# Reading the interface of a minibinder for a DUF2513 protein

The starting design is a 93-residue helical minibinder that lies against a DUF2513 domain-containing protein from Bacillus.

Target sequence: MDIIRKILIKLEEDESPAHWKSLNIEGVDDTLVSYHIKILYEAGMIEGKDKQLDQYFWWEARNLTNQGHDLLDSLRNDTVYKKMKQHLGEKISQVPLSEILNLGTKLTNQWLTNIFG

Starting binder sequence: NNLSPKQQRERYERILKENIKVLDETIKEVVSILPSWSAEDIEILFEFLIDEAMKVIARENTGGILSKEQLKEMERKLKKRAVETIEKIFANQ

Folding the sequences together gives this model.
């Protein structure tokens, strides 16, 4: 799961999503990175391709799919949401979560407008 | 797109200033809705809200309006500002 999360983050942060690229993950063997790219592609989470090198197992990635973005959001939200629940305890249940999320959505939309116009 | 480094920095600083203004207003609204919550409770809530917002902003930044470094710096500054604003509100009661 940690390698998967790192791959998804790298693709989300990539400024060139139209290009096929090899991924390098610190401390992870290139063959293992290629294997996870293959798995993520087969699961529909990323666009990936086999370089089709006869003697090498080599996979490149291009971009996250919509399902890949959803998977990354779930991996992040579960961690942050658990931290919030641990600290807030019963208080989170005392407030309509929808009101808090609506305020968060409003914040996000206003920030998007300030950045992207 | 054809901005000089100085113009790009000025744009970043203007955007950051506007985003801080929106953040401060949102914090005041949340504090008014949750009068029984402590400063720490609200700080943790805003850590969550800012994380979620920055995910969306990073996804939409495909044209590179902000660099990856600028996005990371903006997130750090907004999280720091949220704590400062929340602490100030509770200190003034």
């Amino acid at each position: 799961m940690d390698i998967i999360r790192k791959i998804l983050i790298k693709l989300e942060e990539d400024e060139s999503p139209a290009h096929w690229k090899s991924l390098n993950i610190e401390g992870v063997d290139d063959t293992l990175v290629s294997y996870h790219i293959k798995i993520l592609y087969e699961a529909g989470m990323i666009e990936g391709k086999d370089k089709q090198l006869d003697q090498y197992f080599w996979w490149e990635a291009r971009n996250l799919t919509n399902q890949g973005h959803d998977l990354l959001d779930s991996l992040r939200n579960d961690t942050v949401y658990k931290k919030m629940k641990q600290h807030l305890g019963e208080k989170i249940s005392q407030v309509p979560l929808s009101e808090i999320l609506n305020l968060g959505t409003k914040l996000t939309n206003q920030w998007l407008t300030n950045i992207f116009g | 797109n054809n901005l000089s480094p100085k113009q790009q920095r000025e744009r970043y600083e203007r955007i950051l200033k506007e985003n801080i203004k929106v953040l401060d207003e949102t914090i005041k609204e949340v504090v008014s809705i949750l009068p029984s919550w402590s400063a720490e409770d609200i700080e943790i809530l805003f850590e969550f809200l800012i994380d979620e917002a920055m995910k969306v902003i990073a996804r939409e930044n495909t044209g590179g309006i902000l660099s990856k470094e600028q996005l990371k710096e903006m997130e750090r500054k907004l999280k720091k500002r949220a704590v400062e604003t929340i602490e100030k509100i509770f200190a003034n009661q």

The binder's first helix runs along the target helix bearing Leu103, Leu107 and Trp111. Its second helix spans a surface from the target's His87 and Met84 to Leu112 and Phe116, while its third reaches Trp111. All structures here are computed models, and every outcome is a prediction drawn from them rather than a measurement. Each step mutates the best design so far and is compared with it.

1. What happens with Glu52Phe, in the binder's second helix? It scores above the starting design and is carried forward. Glutamate had no steady partner, whereas phenylalanine rests against the target's Met45, Asp70 and Leu71. The binder's Trp37 and Phe48 also extend their contacts. The ring probably covers nonpolar surface, and removing a negative charge near Asp70 may help too.

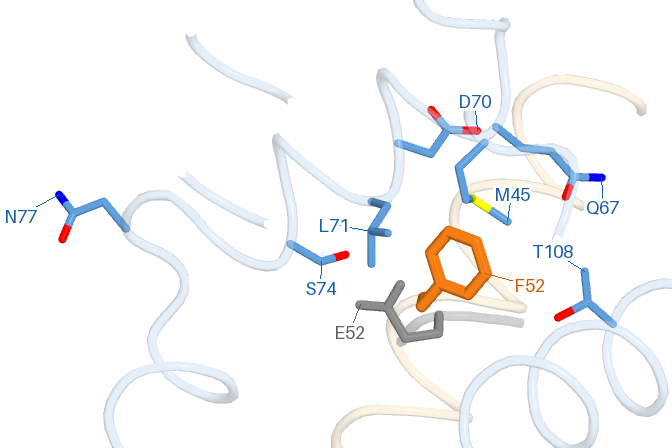
Glu52Phe, with the old side chain gray, the new one orange, and target residues including Met45, Asp70 and Leu71 blue. Here and below, any dashes link polar atoms that lie close in one sampled model; only those that persist from model to model count as bonds in the text.

2. How does Leu49Phe fare, a turn earlier in that helix? The variant scores above the best design so far, and the mutation stays. Leucine only grazed the target's Gly104, while phenylalanine lies against both Gly104 and Ile100. Glycine has no side chain, so it plausibly leaves a hollow that the larger ring can fill.

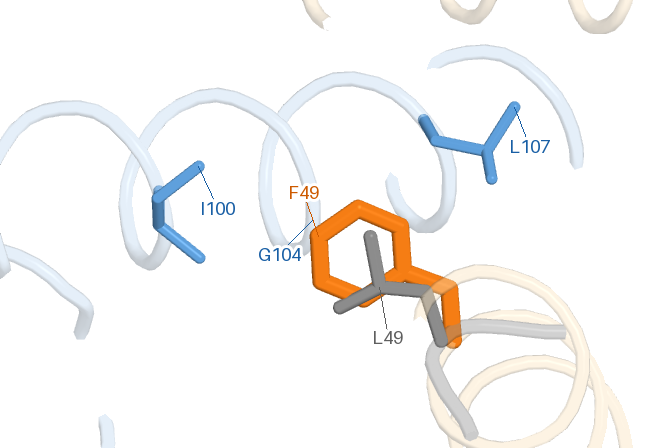
Leu49Phe beside the target's Ile100, Gly104 and Leu107.

3. What does Phe52Ile do? It scores far below the best design so far, so Phe52 remains. Isoleucine keeps the target's Leu71 and touches Ser74, but gives up Met45, Asp70 and Thr108. Being hydrophobic seems insufficient here, as a short, branched side chain cannot span what the ring does.

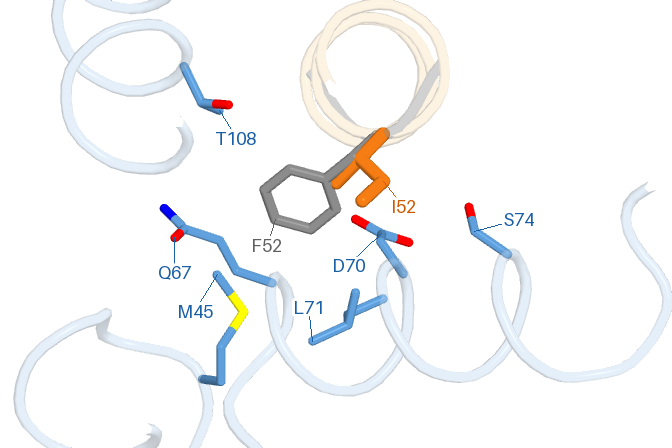
Phe52Ile among the target's Met45, Asp70, Leu71, Ser74 and Thr108.

4. Where does Leu78Ile, in the third helix, leave the design? It scores about level and is not adopted. Both isomers touch the target's Trp111, although the binder's Ile50 loses its contact with that ring. This spot appears to tolerate a small change of shape.

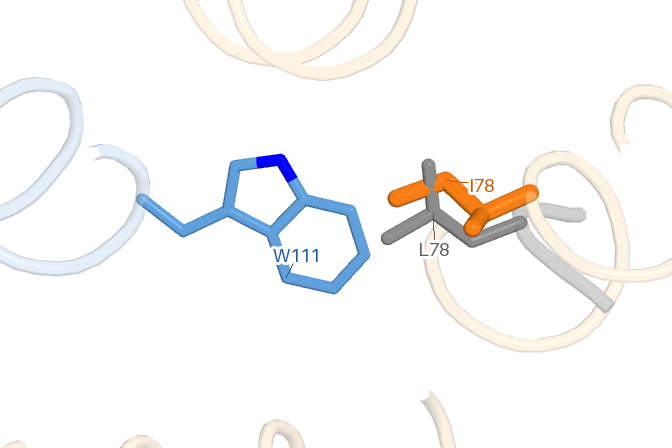
Leu78Ile next to the target's Trp111.

5. What follows from Arg59Asn, late in the second helix? The result scores below the best design so far and is set aside. Arginine lay against the target's Asn66 and formed a salt bridge with Asp70. The shorter, neutral asparagine offers only a hydrogen bond to Asp70, which probably cannot replace the charge pairing and reach.

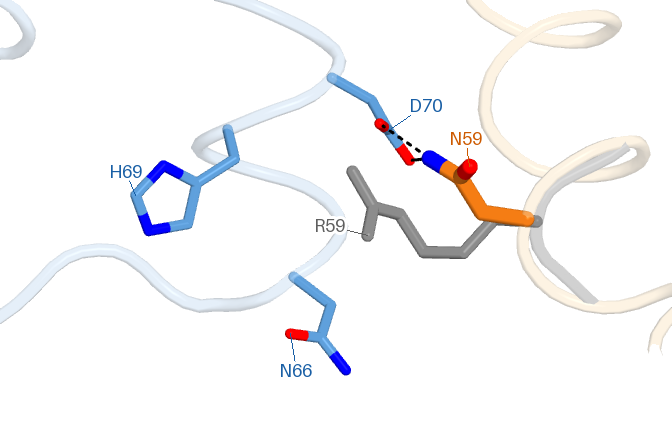
Arg59Asn with the target's Asn66, His69 and Asp70.

6. How does the first helix take Leu23Asp? This variant scores below the best design so far, and leucine stays. A nonpolar contact with the target's Trp111 gives way to a hydrogen bond with Gln110, and the binder's Asn19 also loses its hold on Trp111. A carboxylate is costly to bury, so it likely unsettles the packing around that ring.

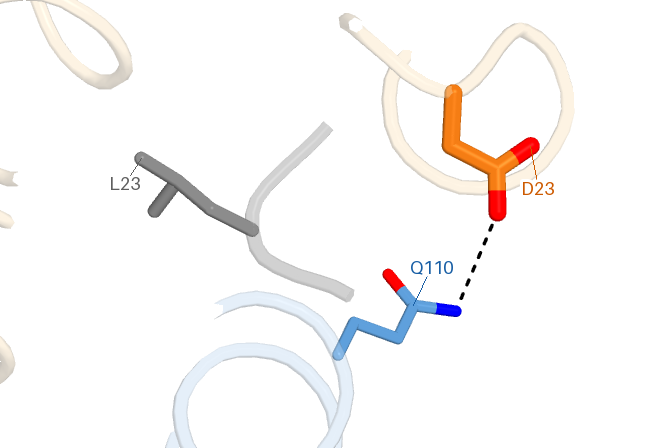
Leu23Asp near the target's Gln110, with the old binder laid onto the new pose.

7. What about Glu18Ala, earlier in the same helix? It scores about the same and is not kept. Alanine touches the target's Asn114 as glutamate did, suggesting that this contact needs neither length nor charge.

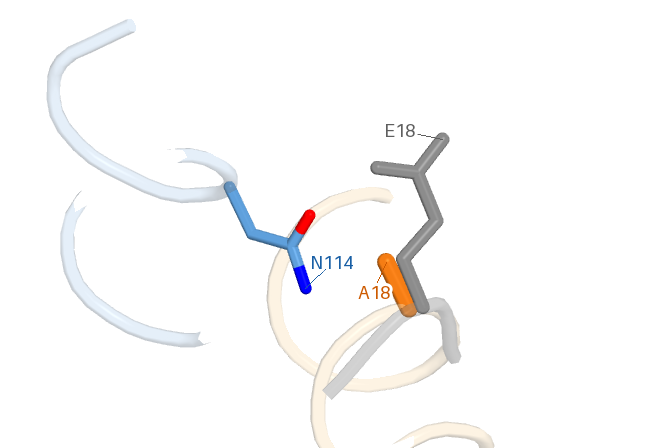
Glu18Ala beside the target's Asn114.

8. What comes of Leu23Asp + Glu29Leu + Ile44Tyr, across the first two helices? Together they score far below the best design so far and are dropped. Aspartate again abandons the target's Trp111, this time pairing with Lys106. The new leucine trades glutamate's Lys106 salt bridge and Leu103 contact for the target's Glu99. Tyrosine keeps isoleucine's target partners, Lys83, Met84 and His87. Leu23Asp was unfavorable alone and probably contributes, but the shares of the other two cannot be separated.

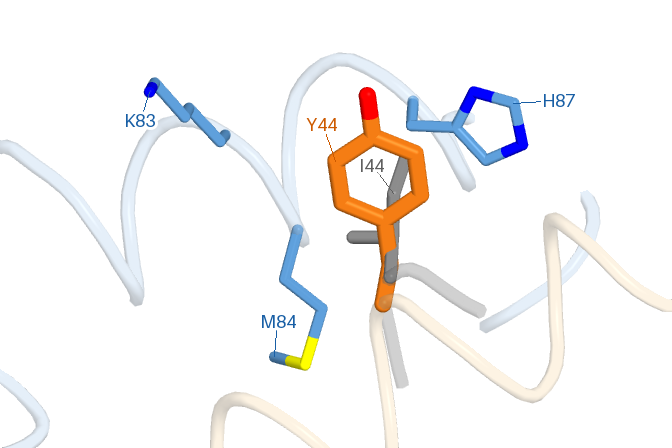
Ile44Tyr against the target's Lys83, Met84 and His87.

9. How does Asn19Phe + Val22Tyr + Leu34Met perform, in the first helix and the following loop? It scores below the best design so far, and none is retained. Phenylalanine reaches the target's Ile115 but forfeits the hydrogen bond to Asn114. Tyrosine keeps valine's partners, and methionine adds the target's Ile100. Meanwhile the binder's Leu45, Ile50 and Ile57 lose contacts, so the added bulk may disturb the second helix, though no single mutation can be blamed.

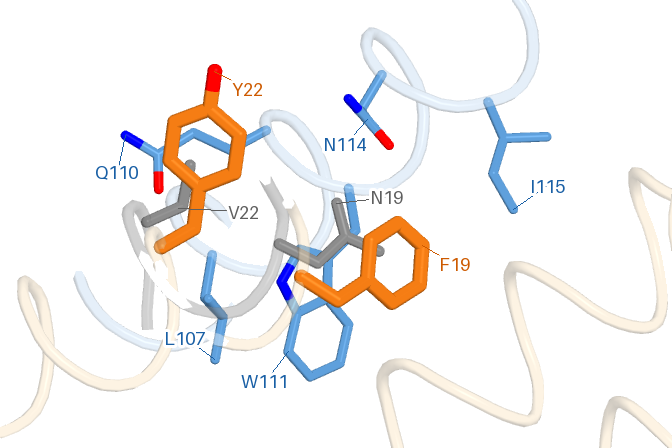
Asn19Phe + Val22Tyr around the target's Gln110, Trp111, Asn114 and Ile115.

10. What does reversing a charge with Glu18Lys do? The design scores roughly as before, and Glu18 remains. Lysine also leans on the target's Asn114. With acidic, basic and small side chains faring alike, position 18 looks permissive.

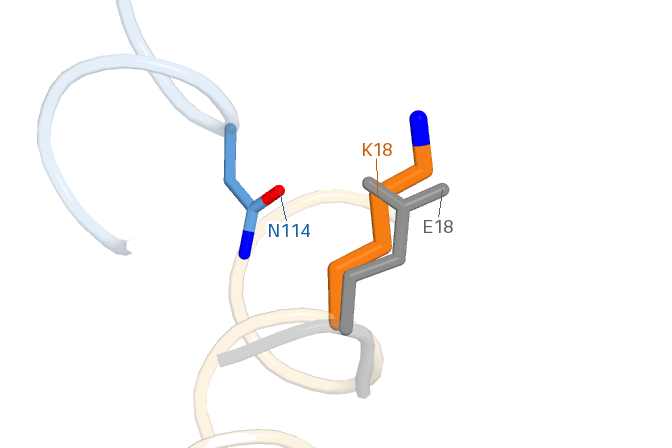
Glu18Lys beside the target's Asn114.

11. How does the second helix respond to Phe48Ser? The variant scores far below the best design so far and is discarded. Phenylalanine nestled among the target's Leu71, Ser74, Leu75, Val80 and Met84, of which serine reaches only Met84. The small polar side chain presumably leaves a largely hydrophobic pocket unfilled.

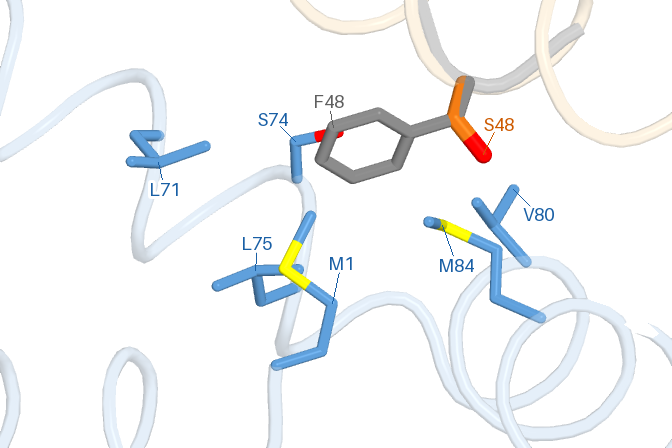
Phe48Ser among the target's Leu71, Ser74, Leu75, Val80 and Met84.

12. What is the effect of Lys55Arg, further along that helix? It scores above the best design so far and is carried forward. Lysine touched the target's Asp70, while arginine lies along Asp70, Asp73 and Ser74 and hydrogen-bonds to the serine. New hydrogen bonds also link the binder's Asp51 and Phe52 to the target's Asn77 and Ser74, the latter through the backbone. Since the charge is unchanged, the benefit may come from arginine's broader, flatter tip.

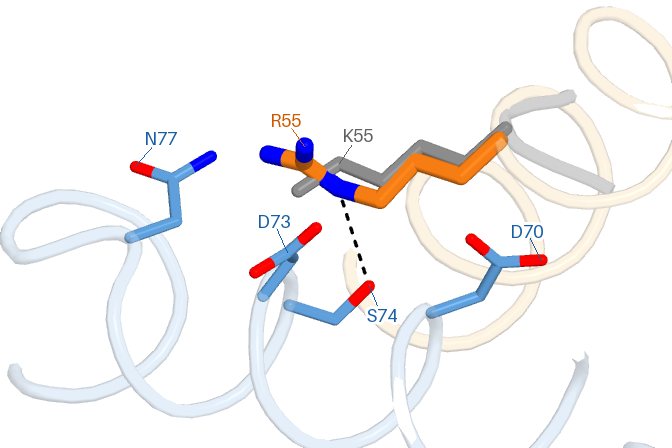
Lys55Arg with the target's Asp70, Asp73, Ser74 and Asn77.

13. Where does Arg59Phe land? It scores far below the best design so far, so arginine stays. The ring meets the target's Met45, Gln67, Asp70 and Leu71, but the Asp70 salt bridge disappears. The binder's Phe48 loses the target's Leu71 and Ser74, and the binder's Asp51 nears the like-charged target Asp78. The new ring may compete for surface that the binder's Phe52 already covers, shifting the helix.

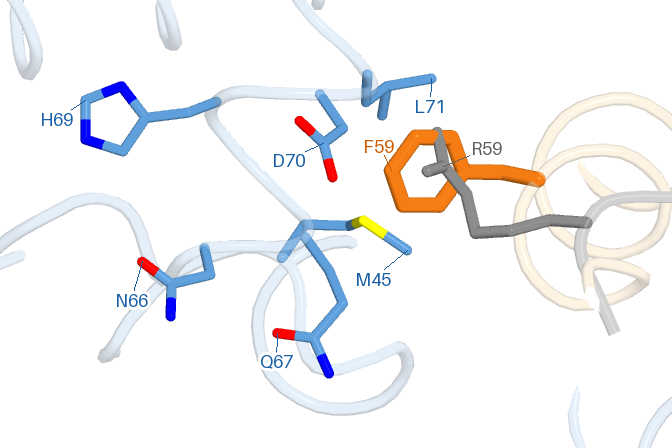
Arg59Phe near the target's Met45, Asn66, Gln67, Asp70 and Leu71.

14. What results from Ser36Asn + Phe52Asn + Arg59Thr, in a loop and the second helix? The combination scores far below the best design so far and is left behind. Position 36 has no steady partner either way. Asn52 only brushes the target's Arg76 and Thr108, and Thr59 loses the salt bridge to the target's Asp70. Earlier single mutations make positions 52 and 59 the likely causes, although this step isolates neither.

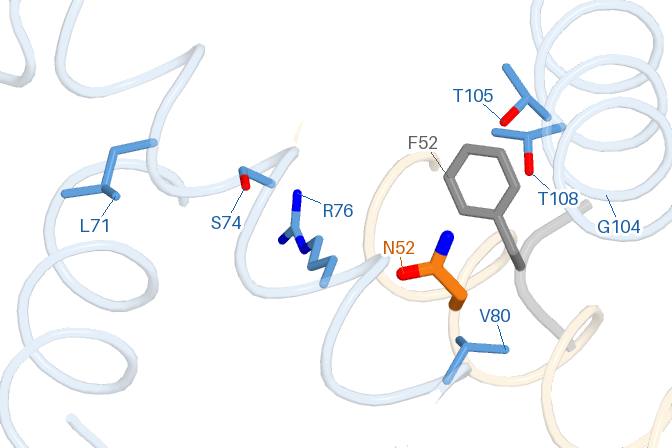
Phe52Asn with target residues including Leu71, Ser74, Arg76 and Thr108.

15. How does Val30Ala + Phe46Leu + Leu78His fare, with a mutation in each helix? It scores above the best design so far, and all three are kept. Alanine preserves the contact with the target's Leu103, and histidine the one with Trp111. Phe46 only skimmed the target's Leu107, and its replacement has no steady partner. These contacts do not explain the gain, and no one mutation can take the credit.

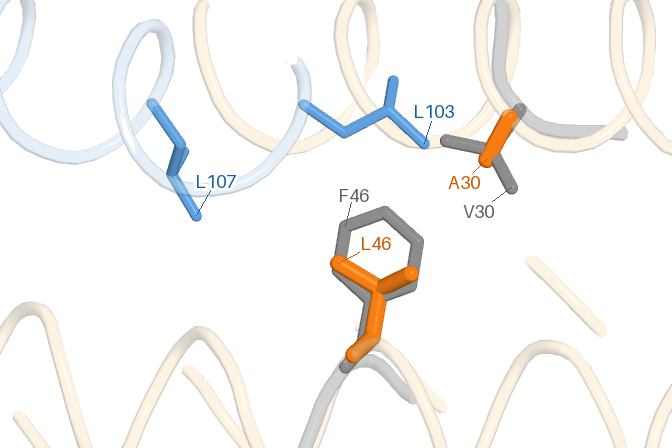
Val30Ala + Phe46Leu near the target's Leu103 and Leu107.

16. What happens with Phe48Ile? The variant scores far below the best design so far, and Phe48 is retained. Isoleucine holds the target's Val80 and Met84 and makes a backbone hydrogen bond with Ser74, but no longer reaches Met1, Leu71 or Leu75. Taken with the serine result, this suggests that the pocket needs the ring's size and shape.

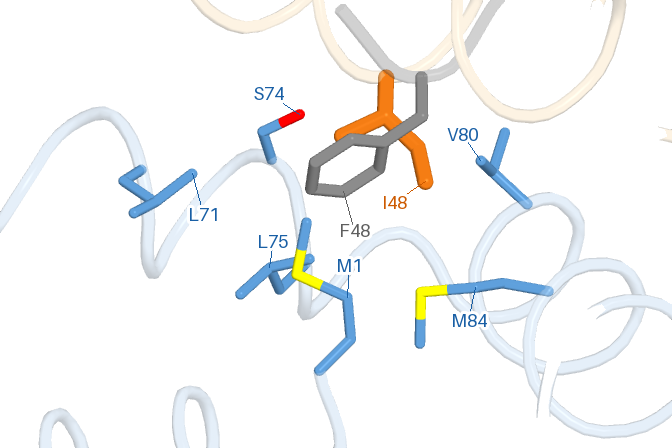
Phe48Ile among the target's Met1, Leu71, Ser74, Leu75, Val80 and Met84.

17. What does Glu60Ser do at the end of the second helix? It scores on a par with the best design so far and is not taken up. Serine keeps the target's Phe116 and lets go of Leu112, so that lost contact seems to contribute little.

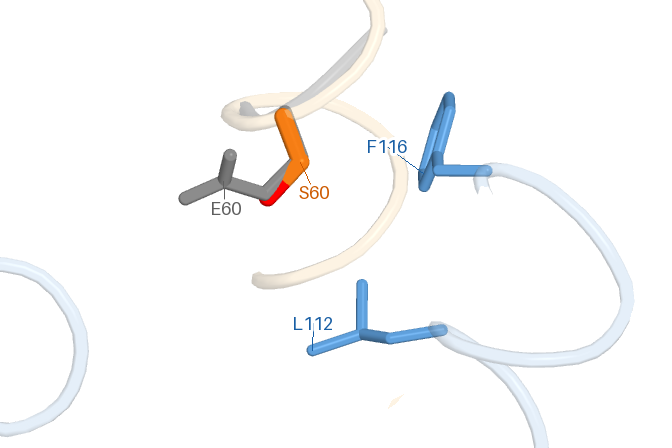
Glu60Ser beside the target's Leu112 and Phe116.

18. How does Asp41Trp + Phe49Tyr + Arg55Lys turn out, all in the second helix? It scores far below the best design so far and is not kept. Tryptophan touches the target's His87 and Leu88 but removes the salt bridge to Lys91. Tyrosine stays over the target's Ile100 and Gly104, adding Leu103 and a hydrogen bond to the Ile100 backbone. Lysine loses the target's Asp73 and reverses an earlier favorable mutation. That reversal and the lost salt bridge may both matter, but tyrosine's own effect is unknown.

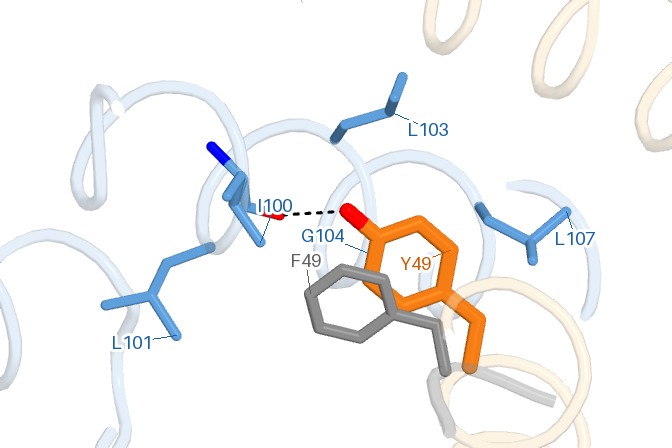
Phe49Tyr with target residues including Ile100, Leu103 and Gly104.

The best design overall comes from step 15 and carries Val30Ala + Phe46Leu + Leu49Phe + Glu52Phe + Lys55Arg + Leu78His. It scores far above the starting design, and its interface is predicted with confidence.

Final binder sequence: NNLSPKQQRERYERILKENIKVLDETIKEAVSILPSWSAEDIEILLEFFIDFAMRVIARENTGGILSKEQLKEMERKHKKRAVETIEKIFANQ

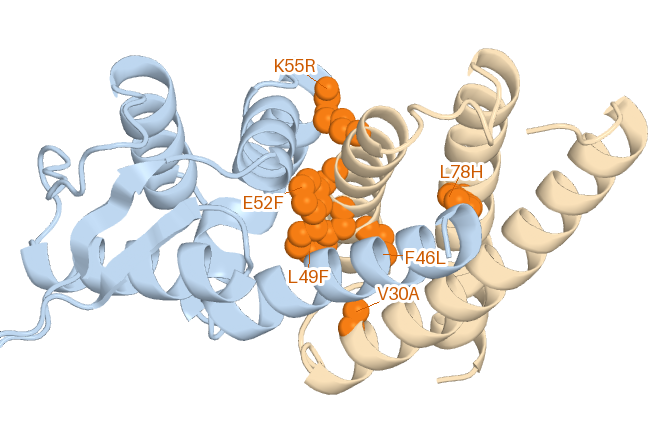
The whole final complex, with the target pale blue, the binder pale orange, and side chains that differ from the start as orange spheres.

What does this target want from a binder? The predictions favor a second helix with phenylalanines at 48, 49 and 52. Phe48 fills the pocket around the target's Leu75, Val80 and Met84, Phe49 covers its Ile100 and Gly104, and Phe52 spans its Met45, Leu71 and Thr108. Beside these rings, the models prefer arginines at 55 and 59, facing the acidic patch formed by the target's Asp70 and Asp73. They also favor keeping the nonpolar Leu23 against the target's Trp111. Binder positions 18, 60 and 78 tolerate the substitutions tried.

The predictions argue against shrinking the side chains at 48 or 52, giving up the Arg59 salt bridge, or placing an acid at 23. They also suggest caution with added bulk, since a side chain can gain contacts of its own while its neighbors lose theirs.